The target is the reductase component of a bacterial 3-hydroxy-9,10-secoandrosta-1,3,5(10)-triene-9,17-dione monooxygenase.

Target sequence: MTQAFDPQQFRAALGQFATGIAVVTAVGPEGRPAGVTVNSFASVSLDPPLVLWCLAHKAATMPVFQAAGHFAVNILAADQVEFSNRFALPQADRFAGVDWTPGLGGAPLLDGCCARLECRAETRHGAGDHVIFVGRVERLAREERPPLIYHASRYGALAELPAAPKVAQTPM

Starting nanobody, numbered sequentially along the chain: QLQLVESGGGLVQAGGSLRLSCTASGSTGQMGWFRQGPGKEREFVAYIDVNGDLIYYADSVKGRFTISRDNAKNTLYLQMNSLKSEDTAVYYCAAQDPYYPNEFVWGKGTRVTVSS

The two are predicted to dock like this:
């Protein structure tokens, strides 16, 4: 039972799945920094600690990530929409005026993120018009900051569900 | 298929004003304006969420440009005031992909020329 659908219908359906947003960074030839905004991040394994993310074959940064031995996953906070836009735009000097520090393998670490995962490139898997990049997390940092959310072409922030019904207090 | 059509470009003197419009063939989420000047790479200008509550501008246009939208008409606007020669560019309307934040549906562009 397969129903034909067009690319816009598929993208709209995918858009119902709310995600966080990350900027994945690495260094290219001669140490030049590269970065790209993605939401295709997922955990893979706890032992070893593996994550994945996906990048379109057509992305200008693809040659850098194909060659890189390390990359960093910079998970954006709710107040970092500017970074999301900056690293998503086609053909800008994405690092002009950006404060960053080199991480493992030289991969740029962005300030103010919810978390940064510094990865050794583990494997790469072609899958249709994308490549799946698997990384082994070698170093991480976490800050308790509200995450940036993406849903149906909208940036948003996390909202808590309504409070649960009251339960009896436990005596000390 | 979603289509975006820009209009309102033209020749204007420095210090002048111009209003760009972009009509979408259907409902859209977040939208933005981008521009590409002669011999330059395409750059971000302004971005607005579906409700008009979250608005972002490039530093080079803050205080001079105003983005707005009319969802009843599926139309995005860019009011450009105090125009400078460096604002000369082809201006592109874009709608952000529902799932991939780094993908956009693009209009064909409208040319703005600012003369001194």
């Amino acid at each position: 039972m397969t129903q034909a659908f067009d690319p816009q219908q598929f993208r709209a359906a995918l858009g119902q799945f709310a995600t966080g947003i990350a900027v994945v960074t690495a260094v290219g030839p001669e140490g030049r920094p590269a970065g790209v905004t993605v939401n295709s991040f997922a955990s893979v394994s706890l032992d070893p600690p593996l994550v994945l993310w996906c990048l379109a074959h057509k992305a200008a940064t693809m040659p850098v990530f194909q060659a890189a031995g390390h990359f960093a996953v910079n998970i954006l906070a709710a107040d970092q929409v500017e970074f999301s836009n900056r690293f998503a735009l086609p053909q800008a000097d994405r690092f002009a005026g950006v404060d960053w520090t080199p991480g493992l393998g030289g991969a740029p670490l962005l300030d103010g993120c919810c978390a940064r995962l510094e990865c050794r490139a583990e494997t790469r898997h072609g899958a249709g018009d994308h490549v799946i990049f698997v990384g082994r997390v070698e170093r991480l940092a976490r800050e308790e900051r509200p995450p940036l959310i993406y849903h149906a072409s909208r940036y948003g922030a996390l909202a808590e569900l309504p409070a649960a019904p009251k339960v009896a207090q436990t005596p000390m | 298929q979603l289509q975006l059509v820009e209009s309102g470009g033209g020749l204007v003197q420095a210090g002048g004003s111009l209003r760009l419009s972009c009509t979408a063939s259907g409902s859209t989420g977040q939208m933005g304006w981008f521009r590409q000047g002669p011999g330059k790479e395409r750059e971000f200008v302004a971005y607005i969420d579906v409700n008009g509550d979250l608005i972002y501008y490039a530093d080079s246009v803050k205080g001079r440009f105003t983005i707005s939208r009319d969802n009843a008409k599926n139309t995005l606007y860019l009011q450009m005031n105090s125009l400078k020669s460096e604002d000369t560019a082809v201006y592109y309307c874009a709608a952000q992909d529902p799932y991939y934040p780094n993908e956009f549906v693009w209009g064909k562009g409208t040319r703005v020329t600012v003369s001194s």

All structures and outcomes here are computed predictions, not measurements, and real binding may differ.

Does the Q30M/P101Y candidate bind the target more tightly or more loosely than the starting nanobody? More loosely, by prediction. Originally, binder Q30 lies against target Y155 and shares a backbone hydrogen bond with target S153, while P101, in the binder's CDR3 loop, nestles among target I21, T37, N39 and Y150. The candidate has no reliable placement on the target. Tyrosine may be too large for the proline's site, but the two changes cannot be judged separately. The starting design remains the current lead.

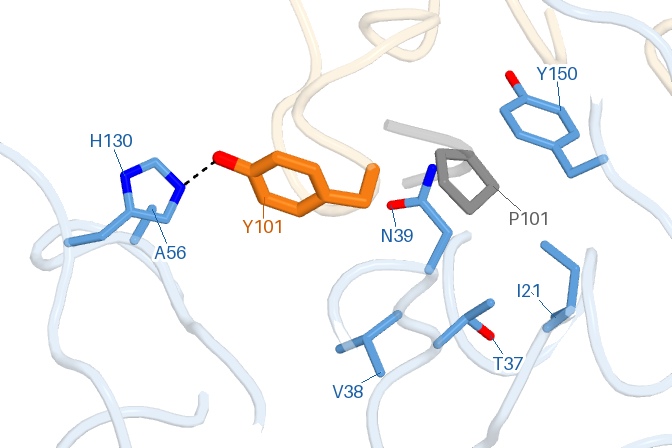
P101Y near target I21, T37, N39 and Y150, with the old side chain in gray, the new one in orange and target residues in blue. The close-ups each come from a single predicted structure, whose polar contacts are dashed; some don't hold up in repeat predictions, and the text doesn't count them.

Does Y47G/D97N help or harm binding? It is predicted to harm it. In the current lead, binder Y47 rests on target N85, and binder D97 forms a salt bridge with target R11. Glycine removes the aromatic ring and asparagine removes the charge, so either could be responsible. The modelled complex is too uncertain to say which, and neither change is kept.

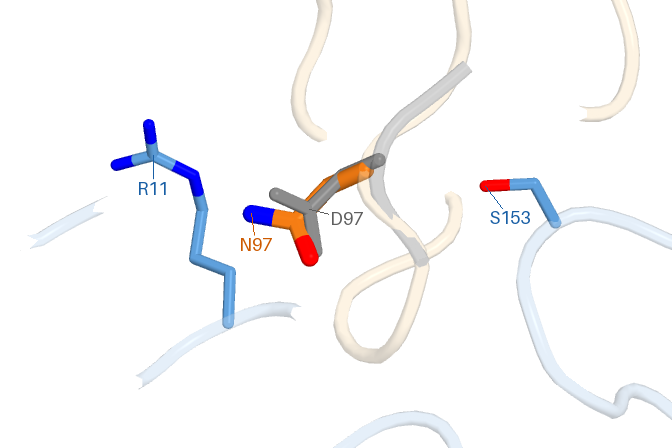
D97N beside target R11 and S153.

Is P101E/N102L favourable for binding? No, it is computed to be unfavourable. Binder P101 occupies a partly hydrophobic site, and its neighbour N102 touches target T37 and A88 while hydrogen bonding to the T37 backbone. Glutamate would bring a charge that is costly to bury, and a leucine side chain cannot make that bond. Both explanations are tentative because the candidate finds no dependable pose. The current lead stands.

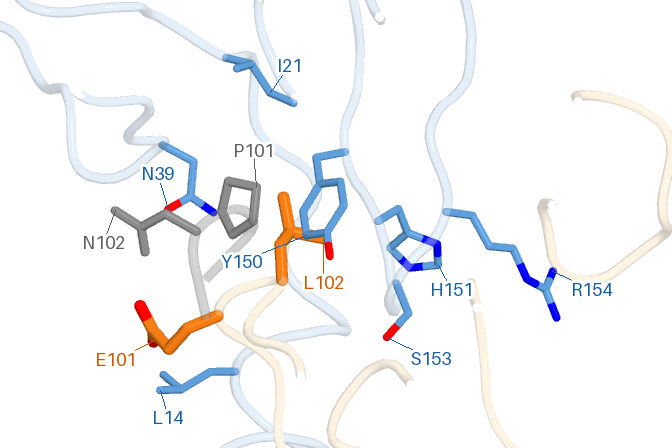
P101E/N102L laid onto the earlier design's pose, near target I21, N39 and Y150.

If we swap in F104W, does the binder hold the target any differently? Yes, it is expected to hold on better. Binder F104 simply rests against target A88, whereas W104 hydrogen bonds to the A88 backbone and lies against target L89 and P90. Tryptophan probably suits this spot because it combines a broad nonpolar face with an NH donor that phenylalanine lacks. Elsewhere, binder Y47 gains a hydrogen bond to target N85 and binder N51 reaches target R154, although binder Q30 and Q96 give up some contacts. This candidate becomes the current lead.

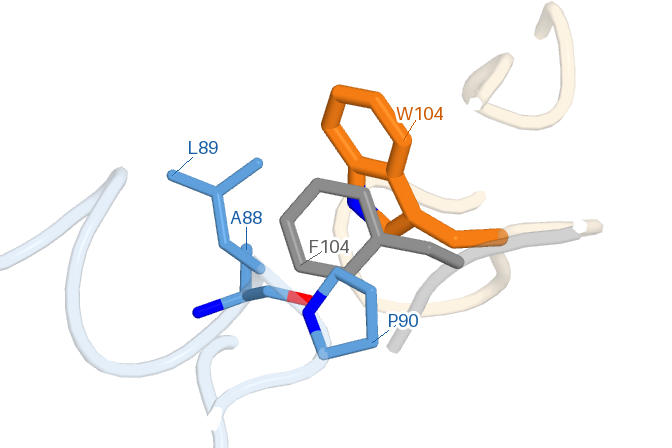
F104W beside target A88, L89 and P90, with the old binder laid onto the new pose.

With N51D/P101I added, is binding tighter or looser than in the current lead? Tighter, according to the prediction. Binder D51 stays against target R154 and adds a salt bridge, while binder D53 loses its own bridge to that arginine. Binder I101 keeps the proline's contacts with target T37, V38, N39 and Y150 and also reaches I21 and Y155. Its backbone hydrogen bonds to target N39, plausibly because isoleucine has the backbone NH that proline lacks. Either change could account for the gain, and both join W104 in the current lead.

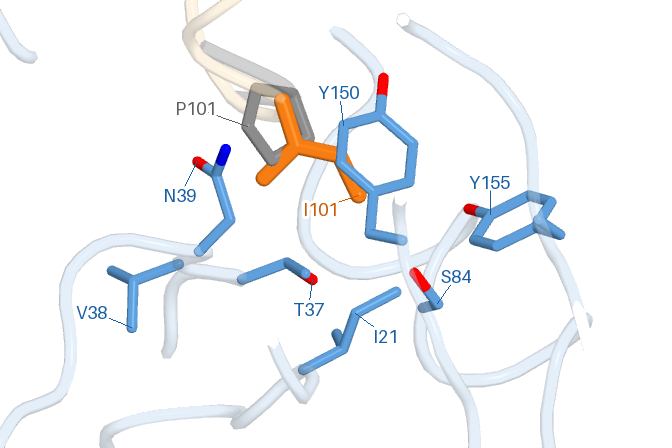
P101I among target I21, T37, V38, N39, Y150 and Y155.

Does I101Y help or harm the binder? It greatly harms predicted binding. Binder I101 fits among target I21, T37, V38, N39, Y150 and Y155, but with tyrosine there the binder can no longer be placed with confidence. Since this change comes alone, position 101 is responsible. The site probably cannot accommodate a long, rigid ring tipped with a hydroxyl, and isoleucine stays.

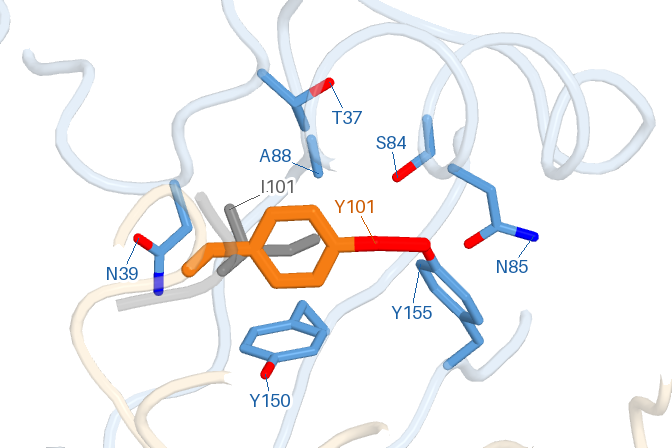
I101Y near target T37, N39, Y150 and Y155.

Would S27R/N102L be a favourable pair of changes? No, it is modelled as strongly unfavourable. Binder S27 only grazes target Q8, while R27 sits near target R154, where the like charges may repel. Binder L102 touches target V36, T37 and A88 but lacks the asparagine's hydrogen bond to the T37 backbone. The salt bridge from binder D51 to target R154 also disappears. This pair alone cannot show which change costs more, and both are dropped.

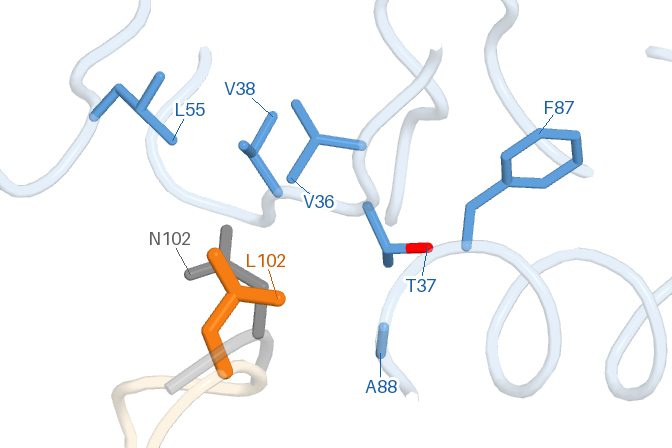
N102L beside target V36, T37 and A88.

If we restore two original residues with I101P/W104F, does the hold change? Yes, the predicted hold is far weaker. Binder P101 keeps much of the isoleucine's packing but loses target Y155 and the backbone hydrogen bond to target N39. Binder F104 still touches target L89 but loses P90 and the bond to the A88 backbone. Binder D51 is still present, so it evidently cannot sustain the gains alone. I101 and W104 matter at least as a pair, and both stay.

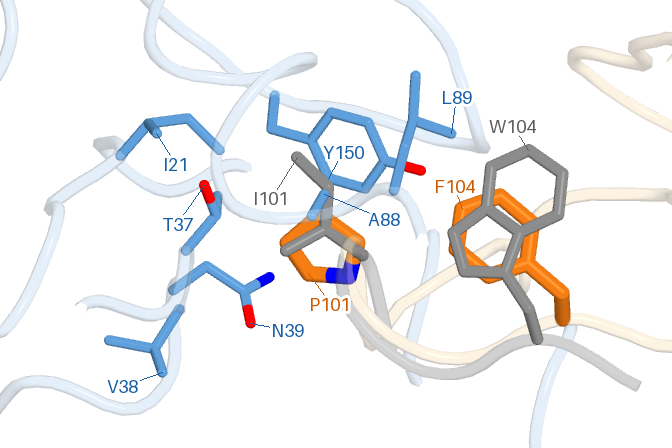
I101P/W104F with target I21, N39, A88, L89 and Y150.

Does the Q30G/Y100F candidate bind more tightly or more loosely? Neither; it is predicted to bind about as well as the current lead. Binder Q30 now hydrogen bonds to target N85, whereas G30 makes no lasting contact. Binder F100 rests on target H130 just as the tyrosine does. New contacts from binder L54 to target Y155 and from binder Y56 to target E82 and N85 may offset the losses, which include binder Y47's hydrogen bond to target N85. Neither change is adopted.

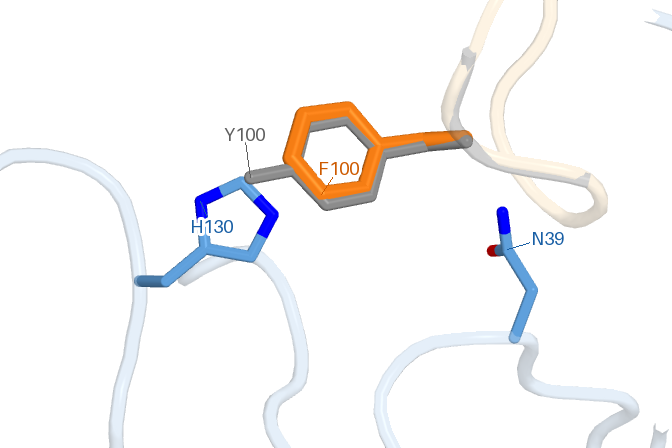
Y100F beside target N39 and H130.

Is binding helped or harmed by Y100T/I101W? Harmed, and severely, in the prediction. Threonine removes the binder ring that lies on target H130, and tryptophan puts the largest side chain where isoleucine fits against target I21, V38 and Y150. No trustworthy pose emerges. Crowding at binder position 101 would agree with the I101Y result, though the threonine may also contribute. The current lead is unchanged.

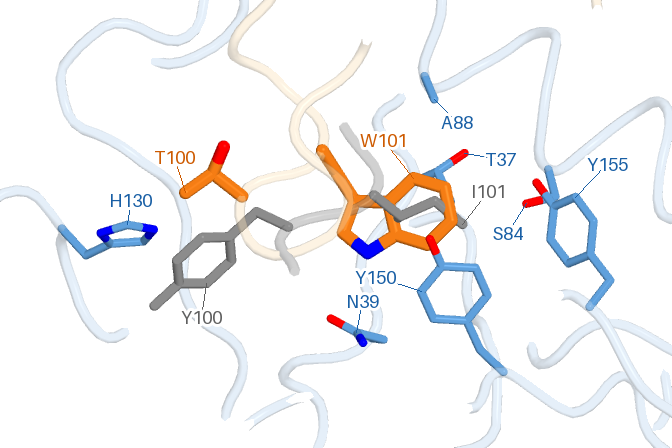
Y100T/I101W near target T37, N39, H130 and Y150.

Is V50I/Y100E favourable for binding the target? No, it is computed to be very unfavourable. Binder V50 touches target S153, and I50 extends to R154 as well. Binder E100 stays against target H130 and adds a hydrogen bond, while binder E103 loses its bond to that histidine and binder Y99 loses contact with target G15. These modest exchanges do not explain so large a drop. Another negative charge near binder D97 and E103 might be costly, but that is conjecture. Both changes are discarded.

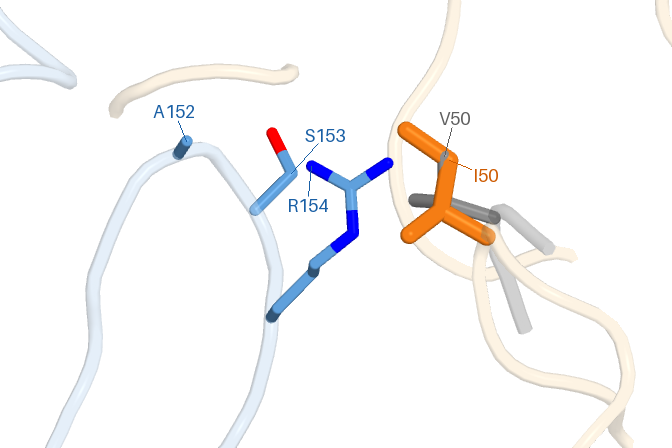
V50I beside target A152, S153 and R154.

If we swap in I101W/W104Y, does the binder hold on differently? Yes, it is expected to lose much of its hold. The current lead has I101 enclosed by target residues including I21 and Y150, and W104 bonded to the backbone of target A88. The candidate's placement is too uncertain to give new contacts. An aromatic residue at binder position 101 again looks too bulky, and tyrosine at 104 may not reproduce the tryptophan's geometry. Neither is carried forward.

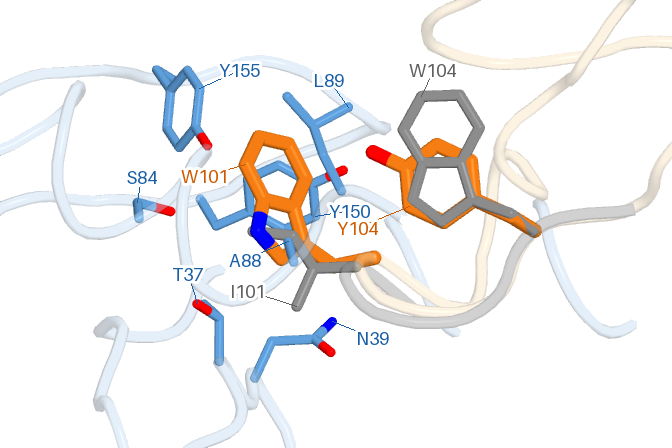
I101W/W104Y laid onto the earlier design's pose, near target T37, A88, L89 and Y150.

Does Y100F on its own help or harm? Neither, really; predicted binding is about the same. Both rings lie against target H130, and the other contacts are unchanged. This suggests that the hydroxyl of binder Y100 adds little and that the ring is enough for this contact. The current lead keeps its tyrosine.

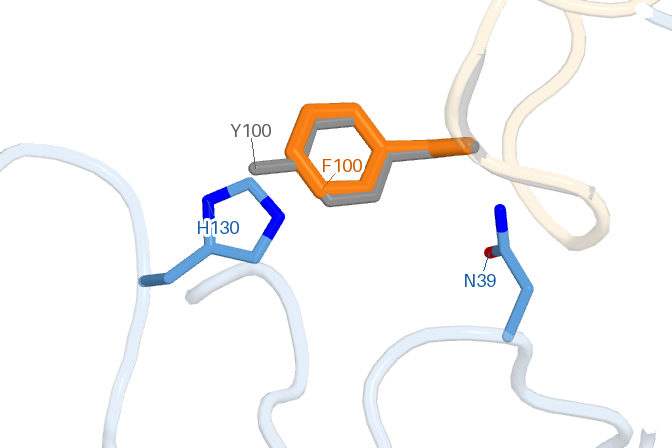
Y100F next to target H130 and N39.

Does the I101N candidate bind more tightly or more loosely than the current lead? Far more loosely, as modelled. Binder N101 touches target V38, N39 and Y150 and hydrogen bonds to the N39 backbone, but it loses the isoleucine's contacts with target I21, T37 and Y155. Binder P98 also loses its backbone bond to target S153. Asparagine is no bulkier than isoleucine, so the likely problem is lost nonpolar packing, which a polar bond does not repay. Isoleucine is retained.

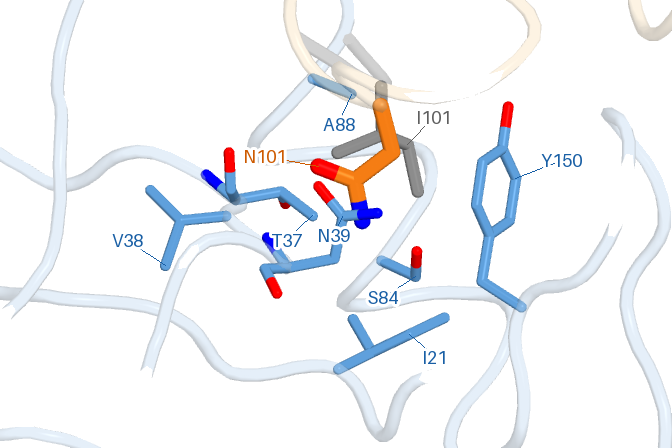
I101N among target I21, T37, V38, N39 and Y150.

Is D97W a favourable change? No, the prediction is unfavourable. Binder W97 still lies against target R11 but cannot form the aspartate's salt bridge. Hydrogen bonds from binder P98 to target S153 and from binder W104 to target A88 also vanish, although new packing appears on target L89 and Y155. Charge pairing seems to serve this position better than a large ring, so D97 stays.

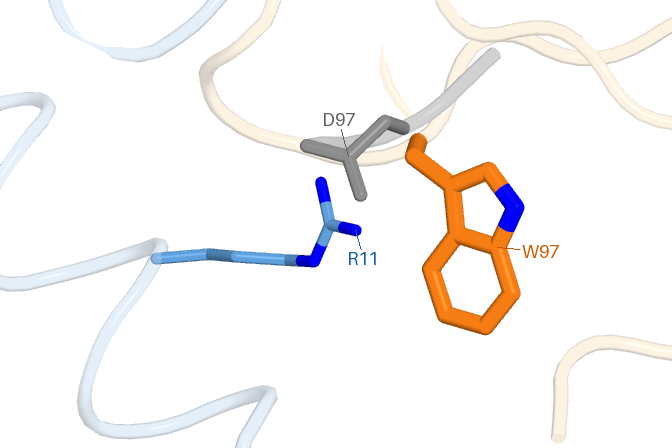
D97W beside target R11.

If we swap in N102L alone, is the hold any different? Yes, the computed hold is much weaker. Binder L102 keeps contact with target V36 and reaches A88, but the hydrogen bond to the target T37 backbone is gone. The binder shifts on the target, losing the bridge from its D51 to target R154 and the bond from its P98 to target S153. The asparagine probably anchors the loop, and its loss could suffice to explain both earlier candidates containing N102L. The current lead keeps N102.

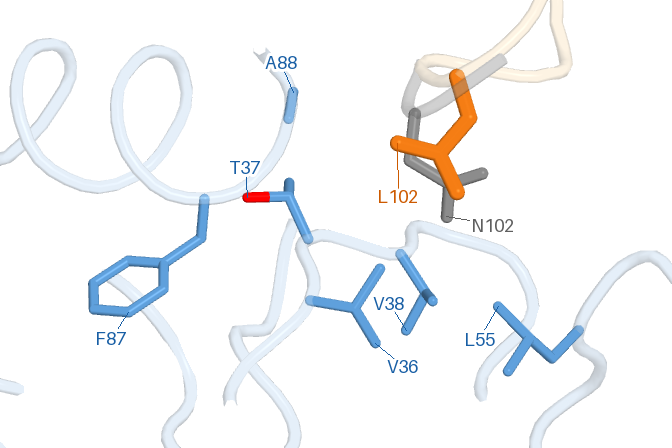
N102L near target V36, T37, V38 and A88.

Does Q30A/V50L make binding tighter or looser? Tighter, by prediction. Binder A30 gives up the glutamine's hydrogen bond to target N85 and has no consistent partner. At binder position 50, valine touches target S153, whereas the longer leucine lies against target R154, perhaps using the nonpolar stretch of the arginine side chain. Binder L54 also gains contact with target Y155. Better packing along this segment is a plausible cause, but neither change is tested alone. Both enter the current lead.

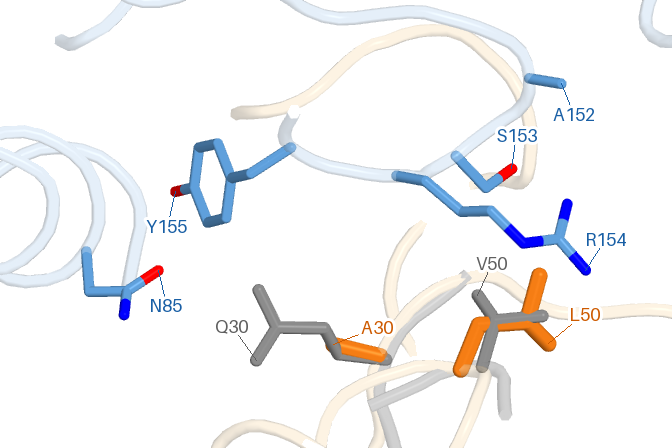
Q30A/V50L with target N85, S153, R154 and Y155.

Does D51Q/I101E help or harm binding? It is predicted to do great harm. Glutamine removes the charge with which binder D51 pairs with target R154, and glutamate puts a charge where binder I101 meets target I21, V38, Y150 and Y155. The candidate cannot be placed reliably, so the blame cannot be divided, although I101N already suggests that this site disfavours polar side chains. Neither change is kept.

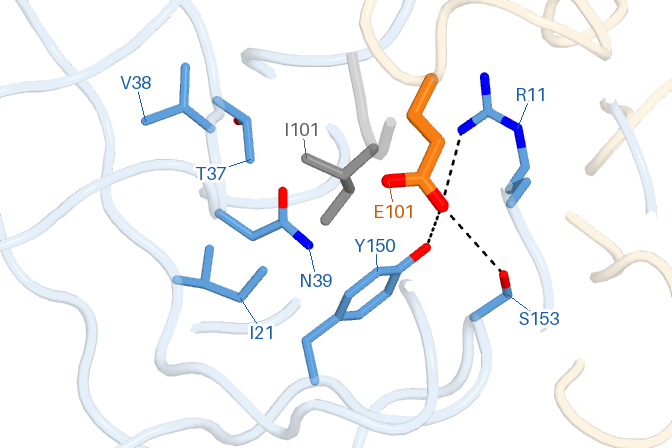
I101E near target I21, T37, V38, N39 and Y150.

The best design overall carries Q30A/V50L/N51D/P101I/F104W. It is predicted to bind far better than the starting nanobody, and its interface is modelled with confidence.

Final sequence: QLQLVESGGGLVQAGGSLRLSCTASGSTGAMGWFRQGPGKEREFVAYIDLDGDLIYYADSVKGRFTISRDNAKNTLYLQMNSLKSEDTAVYYCAAQDPYYINEWVWGKGTRVTVSS

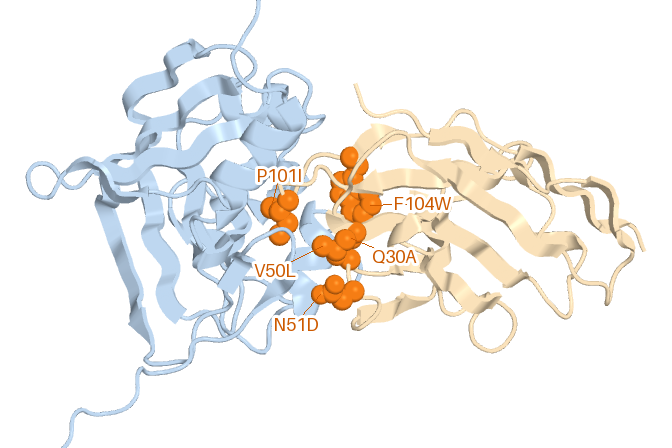
The whole final complex, with the target in pale blue, the binder in pale orange and the side chains that differ from the start as orange spheres.

Against this target, the predictions favour an interface built around the binder's CDR3 loop. Position 101 does best with a medium-sized nonpolar side chain, isoleucine, among target I21, T37, V38, N39, Y150 and Y155. Asparagine at binder 102 and tryptophan at 104 supply hydrogen bonds to the target backbone at T37 and A88, and the tryptophan also covers target L89 and P90. Aspartate at binder 97 pairs with target R11, and either tyrosine or phenylalanine at 100 serves against target H130. Binder P98 and Y99 also contact the target but are never varied. Outside the loop, binder L50 and D51 meet target R154 with packing and opposite charge, though each arrives alongside another change, and binder position 30 appears to tolerate a small residue.

The predictions argue against aromatic or polar residues at binder 101, against trading the hydrogen bond at 102 or the salt bridge at 97 for hydrophobic bulk, and, less certainly, against glutamate at 100 or a positive charge near target R154.